# Reshaping a nanobody against a MoaD/ThiS family protein

Our target is a MoaD/ThiS family protein from a Deltaproteobacteria bacterium.

Target sequence: MSIRVRFLSAFQDLTEGRKVFTVEGDRVLSALQDLEGQVPGLREKLRLSEGTIHPAYHLFLLRKGRQLLCQDLHQALEDGDELVITPVISGG

Starting nanobody, numbered sequentially along the chain: QVQLVESGGGLVQAGGSLRLSCAASGYTHSIEIAGWYRQAPGKERELVAGIIVSLNITYYADSVKGRFTISRDNAKNTVYLQMNSLKPEDTAVYYCAALDDSGSGDLYWGQGTQVTVSS

Folding the sequences together gives this model.
């Protein structure tokens, strides 16, 4: 299924200013893998391991007007889902 | 240069409410992400709540979920934290923080406002 993914401005150099991508995937991880094929260098920046996002970022799932912080990359996607990739404000 | 100014802190009895405000000024780019953090004596600073402004996406620490609400007023470039059902363990200095949409990664912090919840 086709999923929209949105980046915030912290990624603008990597995405060359493009904020929205369309990817194919039935799970969060497979959608991210497709996105990483479209955005060189994204995997290295975004992921700590196969199943984890680097703690410098949040991944949100927008579903039917609700938002969910994604903690499990194996979570299934549904039609109309969108993903948002955002930096975390770290207090130090 | 961006400046963040918190207000609304104070002393309140357990079970009470406070509303914190964070007003932003001096910016050349729109604020993209804002958040509230707190630091109690002897503890590390922790995230309380955050908002992705353009998408109105909010998120909360588990310890405050259901009691605190982050919101914003687009017209006034102000972010709020409504704190209800306050507990003594909410006692801390509360800080506003923000990232703008420049892509620079520059992180802006407010000076902090003290919240004290008496039992």
């Amino acid at each position: 299924m086709s999923i929209r993914v949105r980046f915030l401005s912290a990624f603008q150099d990597l995405t060359e200013g493009r904020k929205v991508f369309t990817v194919e995937g039935d799970r969060v991880l497979s959608a991210l893998q497709d996105l990483e094929g479209q955005v060189p260098g994204l995997r290295e920046k975004l992921r700590l391991s196969e199943g984890t996002i680097h703690p410098a970022y949040h991944l949100f799932l927008l579903r039917k007007g609700r938002q969910l912080l994604c903690q499990d990359l194996h979570q299934a996607l549904e039609d109309g889902d969108e993903l948002v990739i955002t930096p975390v404000i770290s207090g130090g | 240069q961006v400046q963040l100014v918190e207000s609304g802190g104070g002393l309140v009895q357990a079970g009470g409410s406070l509303r914190l405000s964070c007003a932003a000024s001096g910016y050349t780019h729109s604020i993209e992400i804002a958040g509230w953090y707190r630091q109690a004596p002897g503890k590390e600073r922790e995230l309380v709540a955050g908002i992705i402004v353009s998408l109105n996406i909010t998120y909360y620490a588990d310890s405050v979920k259901g009691r605190f609400t982050i919101s914003r007023d687009n017209a006034k470039n102000t972010v709020y934290l409504q704190m209800n059902s306050l507990k003594p363990e909410d006692t801390a200095v509360y800080y506003c923080a923000a990232l703008d949409d420049s892509g620079s990664g520059d992180l802006y912090w407010g000076q902090g406002t003290q919240v004290t919840v008496s039992s």

All structures and binding effects here are computed, and none has been tested by experiment.

## 1. I57F+D101A+G103R

Our first template is the starting nanobody. Its I57, in CDR2, lies against the target's F60, L62, Q67 and V84. In CDR3, D101 hydrogen-bonds through its backbone to target S9, while G103 grazes S9 and Q12.

Engineered into the template, I57F+D101A+G103R is predicted to loosen binding sharply. No reliable bound arrangement emerges. Phenylalanine may be too bulky at 57, but we cannot separate that from the CDR3 changes.

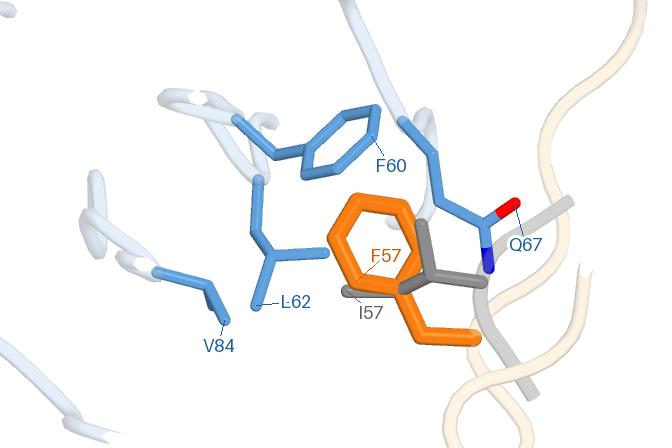
The I57F change beside target F60, L62, Q67 and V84, with the old side chain in gray, the new one in orange and target residues in blue. In every panel, a dashed line is a polar contact in that particular model; a bond that most other predictions lack is treated as absent in the text.

## 2. V53I

Next we take V53, a CDR2 residue with no stable contact to the target.

Carrying V53I, the binder is essentially unchanged in predicted binding. Isoleucine makes no lasting contact either, so the extra carbon probably has nothing to grip. We keep valine.

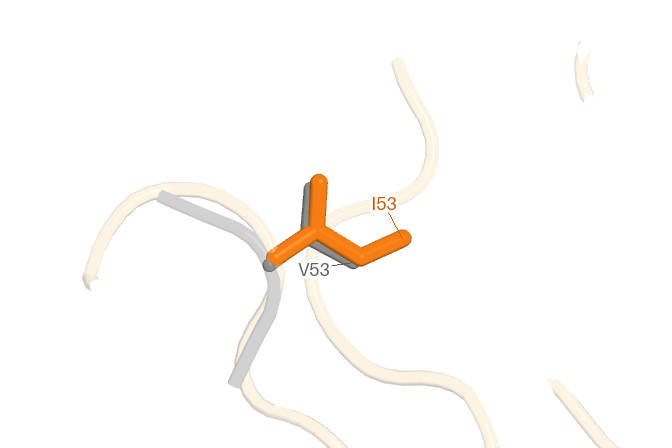
The V53I change, with no target residue near enough to show.

## 3. S54D

Its neighbor in CDR2, S54, also sits clear of the target.

S54D is likely an improvement, and this candidate becomes the template. Aspartate gains no steady partner on the target, so the contacts don't explain the result. Its charge might act at a distance or influence the loop's shape.

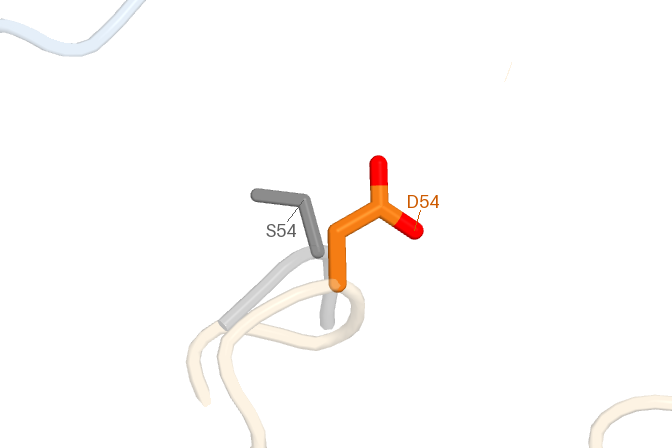
The S54D change, with no target residue within drawing range.

## 4. E32L

In CDR1, E32 rests against target L8 and S9 and hydrogen-bonds to both the backbone and side chain of S9.

Carrying E32L, the binder forms a predicted interaction far weaker than the template's. The model cannot place it on the target with confidence. A leucine side chain makes no hydrogen bonds, which suggests that this spot needs polar recognition.

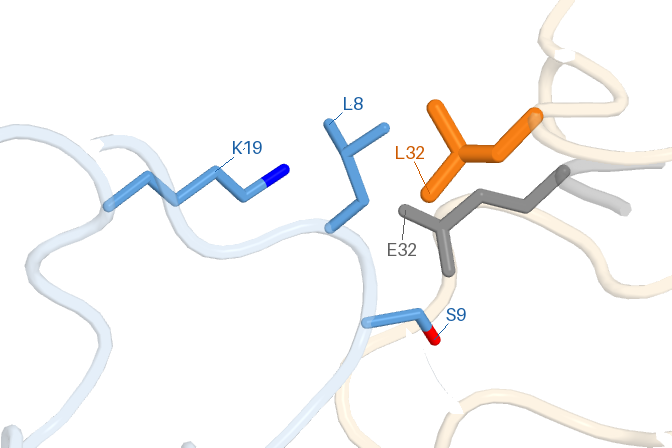
The E32L change near target L8, S9 and K19.

## 5. G35I+I57L+G103Y

The binder's G35, in CDR1, has no regular target contact. I57 covers the target's strand patch around F60 and V84, and G103 only skims S9 and Q12.

The modeled interaction of this candidate loses a great deal of strength against the template. Again we have no trustworthy complex to inspect. Large side chains replacing glycines could crowd the binder or distort its backbone, though the leucine could also be responsible.

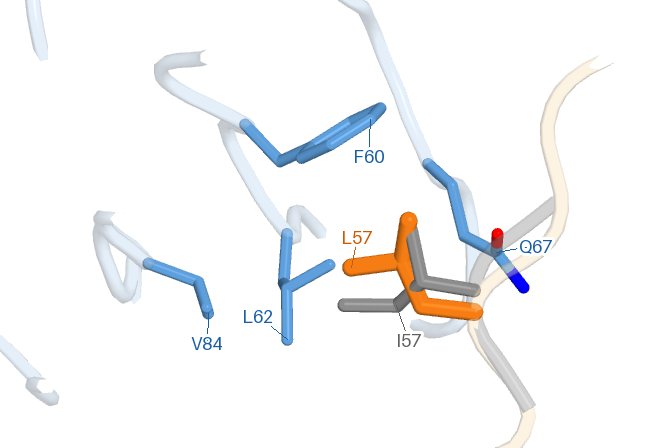
The I57L change facing target F60, L62, Q67 and V84.

## 6. T58S+Y59F

Further along CDR2, T58 hydrogen-bonds to target Q67 through both backbone and side chain, and Y59 leans on target H58 and F60.

For T58S+Y59F, binding probably deteriorates. The new serine hardly reaches Q67, and the phenylalanine holds on to F60 but leaves H58. The binder's framework Y37 picks up packing and a hydrogen bond with target S90, apparently too little to compensate. Either change could carry the cost.

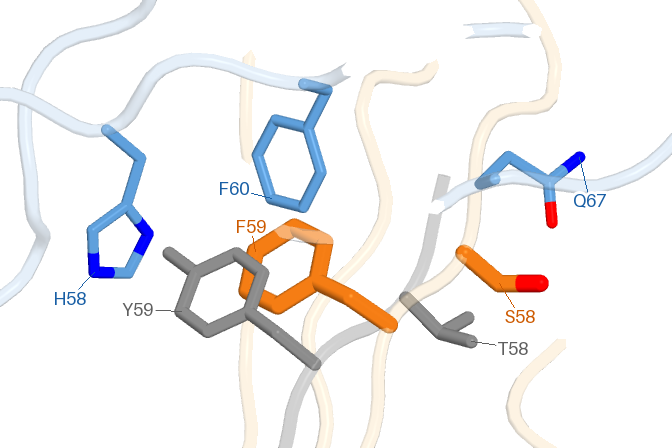
The T58S and Y59F changes with target H58, F60 and Q67.

## 7. H29D+G103P+L107E

The binder's H29, in CDR1, stays off the target. In CDR3, G103 brushes target S9 and Q12, and L107 packs against I89 in the target's C-terminal tail.

Engineered into the template, these changes are predicted to tighten binding, so we carry all of them forward. E107 still lies against I89 and adds hydrogen bonds to the S90 side chain and the backbone of S90 and G91. Glutamate plausibly suits this tail because its carbon stem can cover isoleucine while its tip meets exposed polar groups. P103 settles against target Q12, and D29 remains out of contact.

Other contacts shift too. The binder's E32 leaves L8 and forms a salt bridge with target K19, D101 moves its backbone hydrogen bond from S9 to Q12, and S102 loses its own bond to Q12. The gain belongs to the combination.

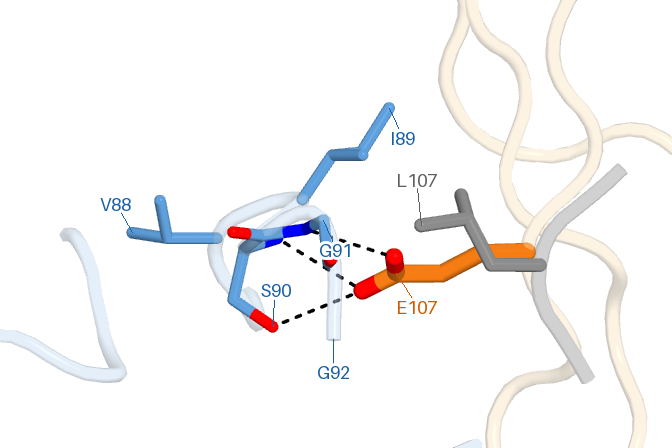
The L107E change alongside target V88, I89, S90, G91 and G92.

## 8. I33L+Y59F

In CDR1, I33 nestles among the target's nonpolar L8, P87 and I89. The binder's Y59 lies against target H58 and F60.

Carrying I33L+Y59F, the binder is impaired in predicted binding. L33 retains only I89, while F59 this time keeps both partners. Leucine's different branching may fit less snugly, but Y59F also featured in candidate 6, so the missing hydroxyl remains a suspect.

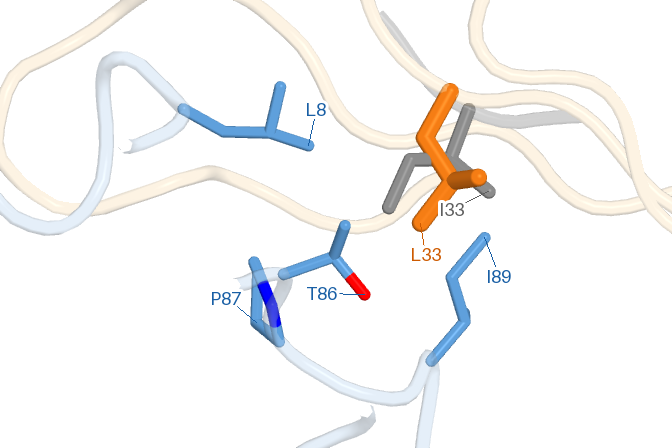
The I33L change among target L8, T86, P87 and I89.

## 9. A34N+L99M

The binder's A34, in CDR1, makes no sustained target contact, whereas L99, in CDR3, sits on target P87 and I89.

A34N+L99M is likely an improvement, and we adopt it as the template. M99 touches the same residues as leucine, and N34 stays out of contact, so the contacts offer no clear explanation. Flexible methionine may mold better to this surface, or asparagine may help from within the binder.

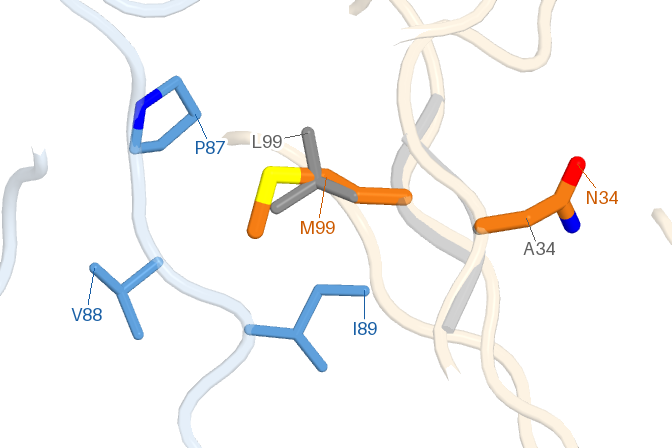
The A34N and L99M changes, shown with target P87, V88 and I89.

## 10. I33L+I57L+A97V

Here we alter three nonpolar binder residues. I33 meets target L8, P87 and I89, I57 meets F60, L62, Q67 and V84, and A97, at the base of CDR3, meets I89.

With these changes, the binder forms a modeled interaction much weaker than the template's. Yet each replacement keeps its partners. Elsewhere, the binder's P103 gains target D13, and its framework W109 loses I89. Valine may nudge W109 aside, or the leucines may fit less well, since touching the same residues need not mean matching their shape.

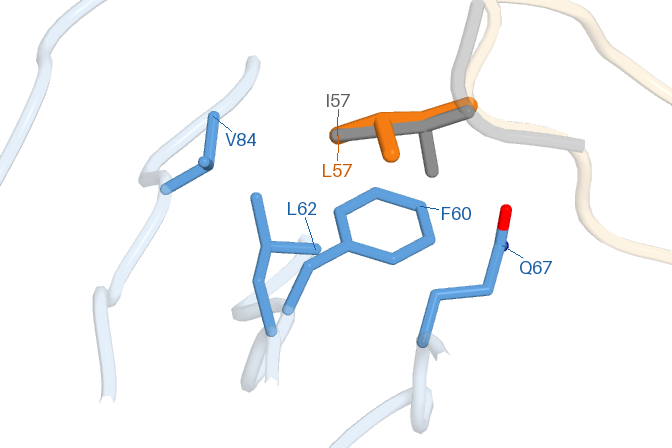
The I57L change against target F60, L62, Q67 and V84.

## 11. E107W

We return to the binder's E107, which packs on target I89 and hydrogen-bonds to S90 and G91.

The predicted interaction of the E107W candidate loses considerable strength against the template. Tryptophan still touches I89, but the hydrogen bonds disappear, and the binder's A97 and M99 both lose I89. The large ring probably disrupts the shared packing around that residue as well as removing the polar links.

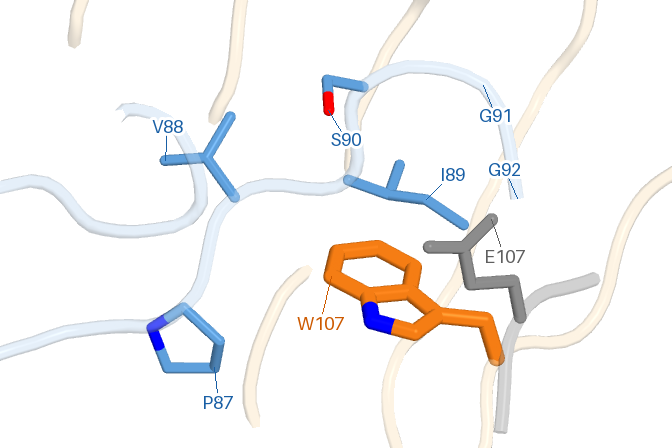
The E107W change beside the target stretch from P87 to G92.

## 12. I57N

Now we change I57 alone, the binder residue spanning target F60, L62, Q67 and V84.

For I57N, binding probably deteriorates severely. Asparagine keeps only Q67 and abandons the hydrophobic partners. It is close to isoleucine in size, so the likely problem is a polar amide facing a greasy surface.

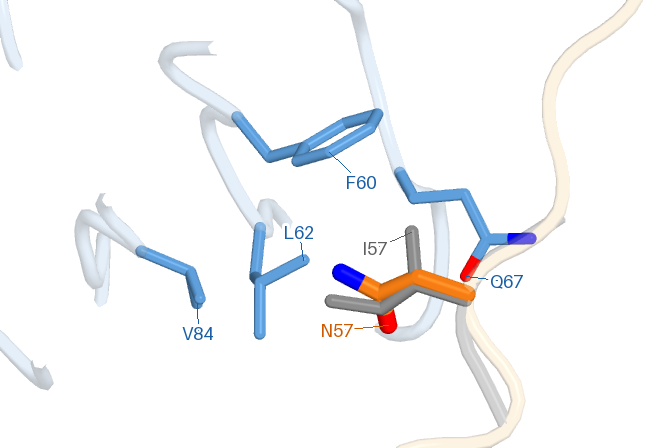
The I57N change opposite target F60, L62, Q67 and V84.

## 13. L55W+I57V+A97V

In CDR2, L55 packs against target R6 and V84, next to the patch that I57 covers. The binder's A97 touches target I89.

Engineered into the template, L55W+I57V+A97V is expected to loosen binding greatly. W55 adds target L8, but the shorter V57 no longer reaches L62 or V84. V97 keeps I89 while the binder's W109 loses it, just as in candidate 10. That repetition hints at crowding by valine at 97, although the change is never tested alone.

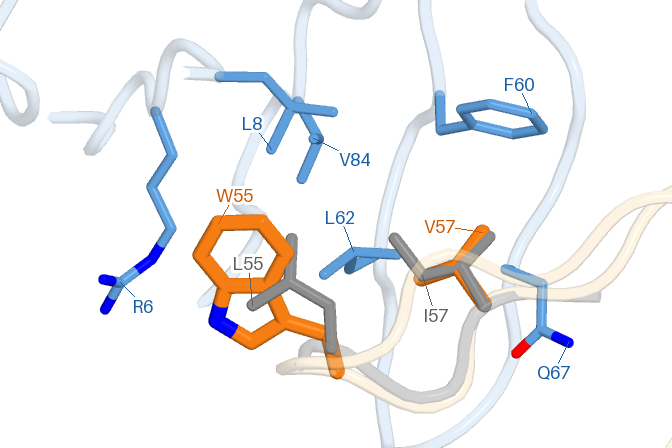
The L55W and I57V changes with target R6, L8, F60, L62, Q67 and V84.

## 14. M99I+D101N+E107G

These changes all fall in CDR3. M99 rests on target P87 and I89, D101 bonds through its backbone to Q12, and E107 engages I89, S90 and G91.

Carrying this set, the binder is heavily impaired in predicted binding. I99 adds target V88 and N101 preserves the backbone bond, but G107 has no steady hold on the tail. Losing that side chain is the most visible cause, though the other changes may contribute.

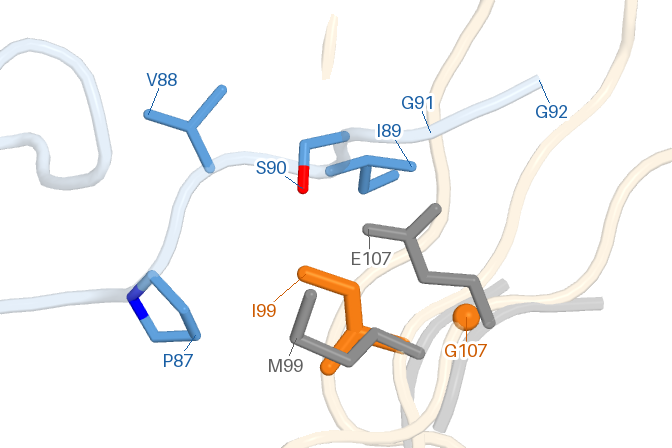
The M99I and E107G changes along target P87 through G92.

## 15. E107Q

This change removes the charge from the binder's E107, which lies on target I89 and hydrogen-bonds to S90 and G91.

E107Q is likely a wash, and the template keeps glutamate. Glutamine preserves the I89 packing and the bonds to S90, dropping only G91. We can infer that the charge is dispensable, and that a slender side chain with a hydrogen-bonding tip is enough.

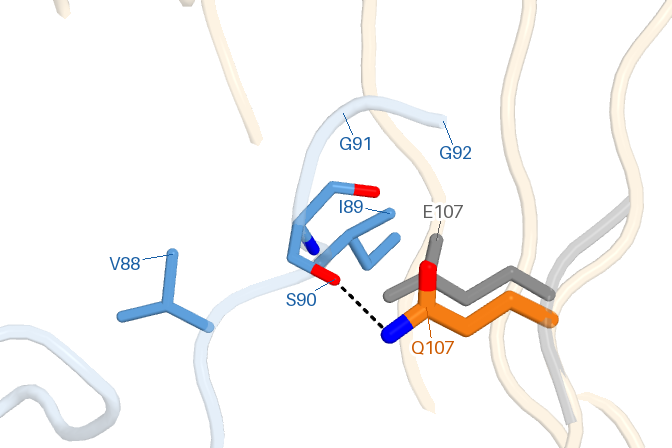
The E107Q change next to target V88 through G92.

## 16. E32Q

We make the same substitution at the binder's E32, which packs on and hydrogen-bonds to target S9 and forms a salt bridge with K19.

Carrying E32Q, the binder forms a computed interaction far weaker than the template's. Glutamine touches L8 and keeps a bond to the S9 side chain, but loses the S9 backbone bond and the salt bridge. The binder's D101 and P103 also let go of target Q12. Taken with E32L, this suggests that the carboxylate itself anchors this side of the interface.

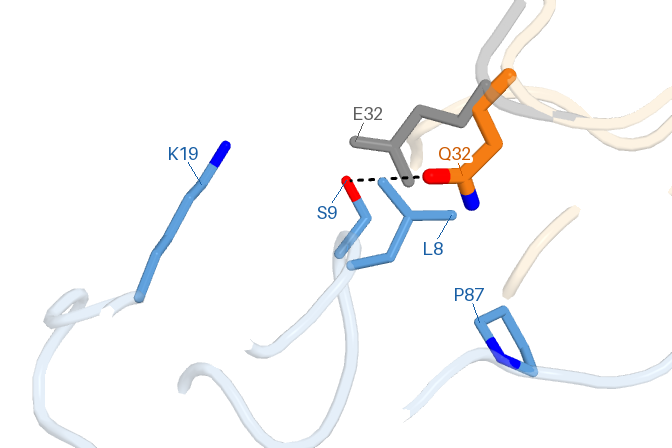
The E32Q change near target L8, S9, K19 and P87.

## 17. I33F+L55Q+P103I

This candidate involves every CDR. The binder's I33 contacts target L8, P87 and I89, L55 contacts R6 and V84, and P103 contacts Q12.

Its predicted interaction loses a great deal of strength against the template, and no dependable binding mode appears. Extra bulk at 33, polarity at 55 and the loss of proline's rigidity at 103 are all possible causes that we cannot tell apart.

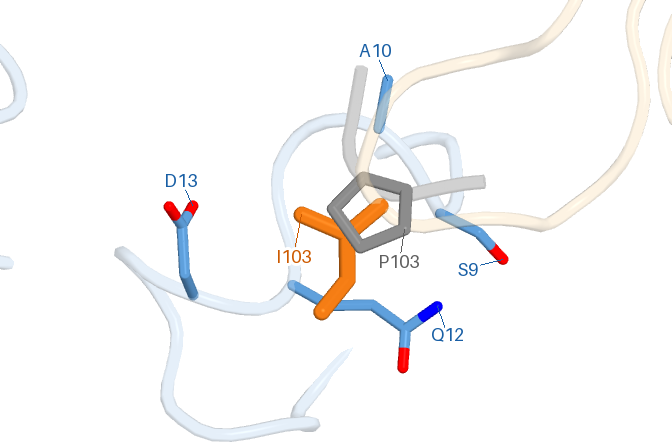
The P103I change beside target S9, A10, Q12 and D13.

## 18. A97Q+S102R

In CDR3, A97 packs against target I89, while S102 lightly brushes the helical residues S9, A10 and Q12.

For A97Q+S102R, binding probably deteriorates substantially. Q97 keeps I89, and R102 still only skims the helix. The binder's P103 gains target D13, while E32 regains L8 but loses its salt bridge to K19. Arginine may disturb that charge pairing, or glutamine may be too large for position 97.

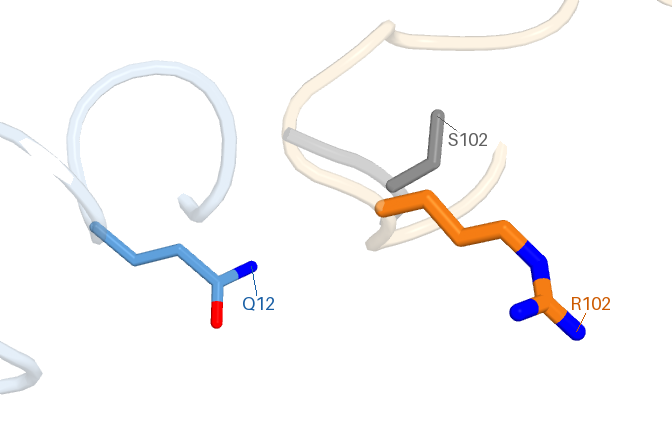
The S102R change with target Q12.

## What this target wants from a binder

The best design is candidate 9, which carries H29D+A34N+S54D+L99M+G103P+L107E. It is predicted to bind far better than the starting nanobody, and its interface is modeled with confidence.

Final sequence: QVQLVESGGGLVQAGGSLRLSCAASGYTDSIEINGWYRQAPGKERELVAGIIVDLNITYYADSVKGRFTISRDNAKNTVYLQMNSLKPEDTAVYYCAAMDDSPSGDEYWGQGTQVTVSS

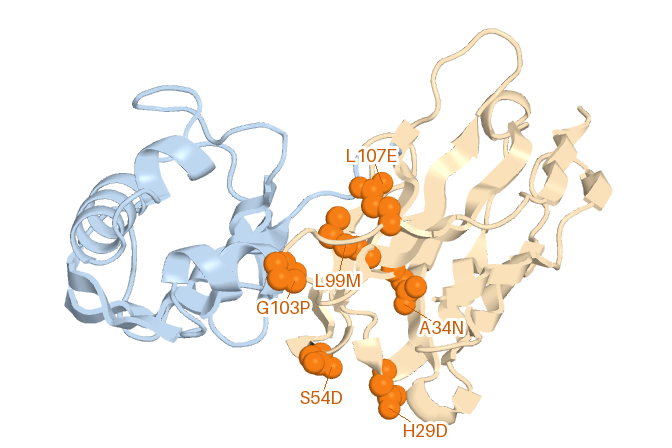
The final complex, with the target in pale blue, the binder in pale orange and the side chains that differ from the start as orange spheres.

The predictions favor a closely fitted nonpolar surface around the target's I89, supplied by the binder's I33, Y37, A97, M99 and W109, with Y37 also bonding to the I89 backbone. Beside it, binder position 107 does best with glutamate or glutamine, which can cover I89 and hydrogen-bond to S90.

On the target's strands, the models favor hydrophobic I57 over F60, L62 and V84, flanked by the binder's I52, L55 and Y59. At the helix, they favor negatively charged E32 facing target S9 and K19, with the binder's D101 backbone and P103 meeting Q12. Aspartate at binder position 54 also helps in the predictions, without a direct contact.

The clearest things to avoid are neutral replacements for E32, a polar residue such as asparagine at 57, and tryptophan at 107. Larger residues at 97 and even conservative swaps at 33, 57 and 59 also appear only in candidates with weaker predicted binding, though always alongside other changes, so those warnings are less certain.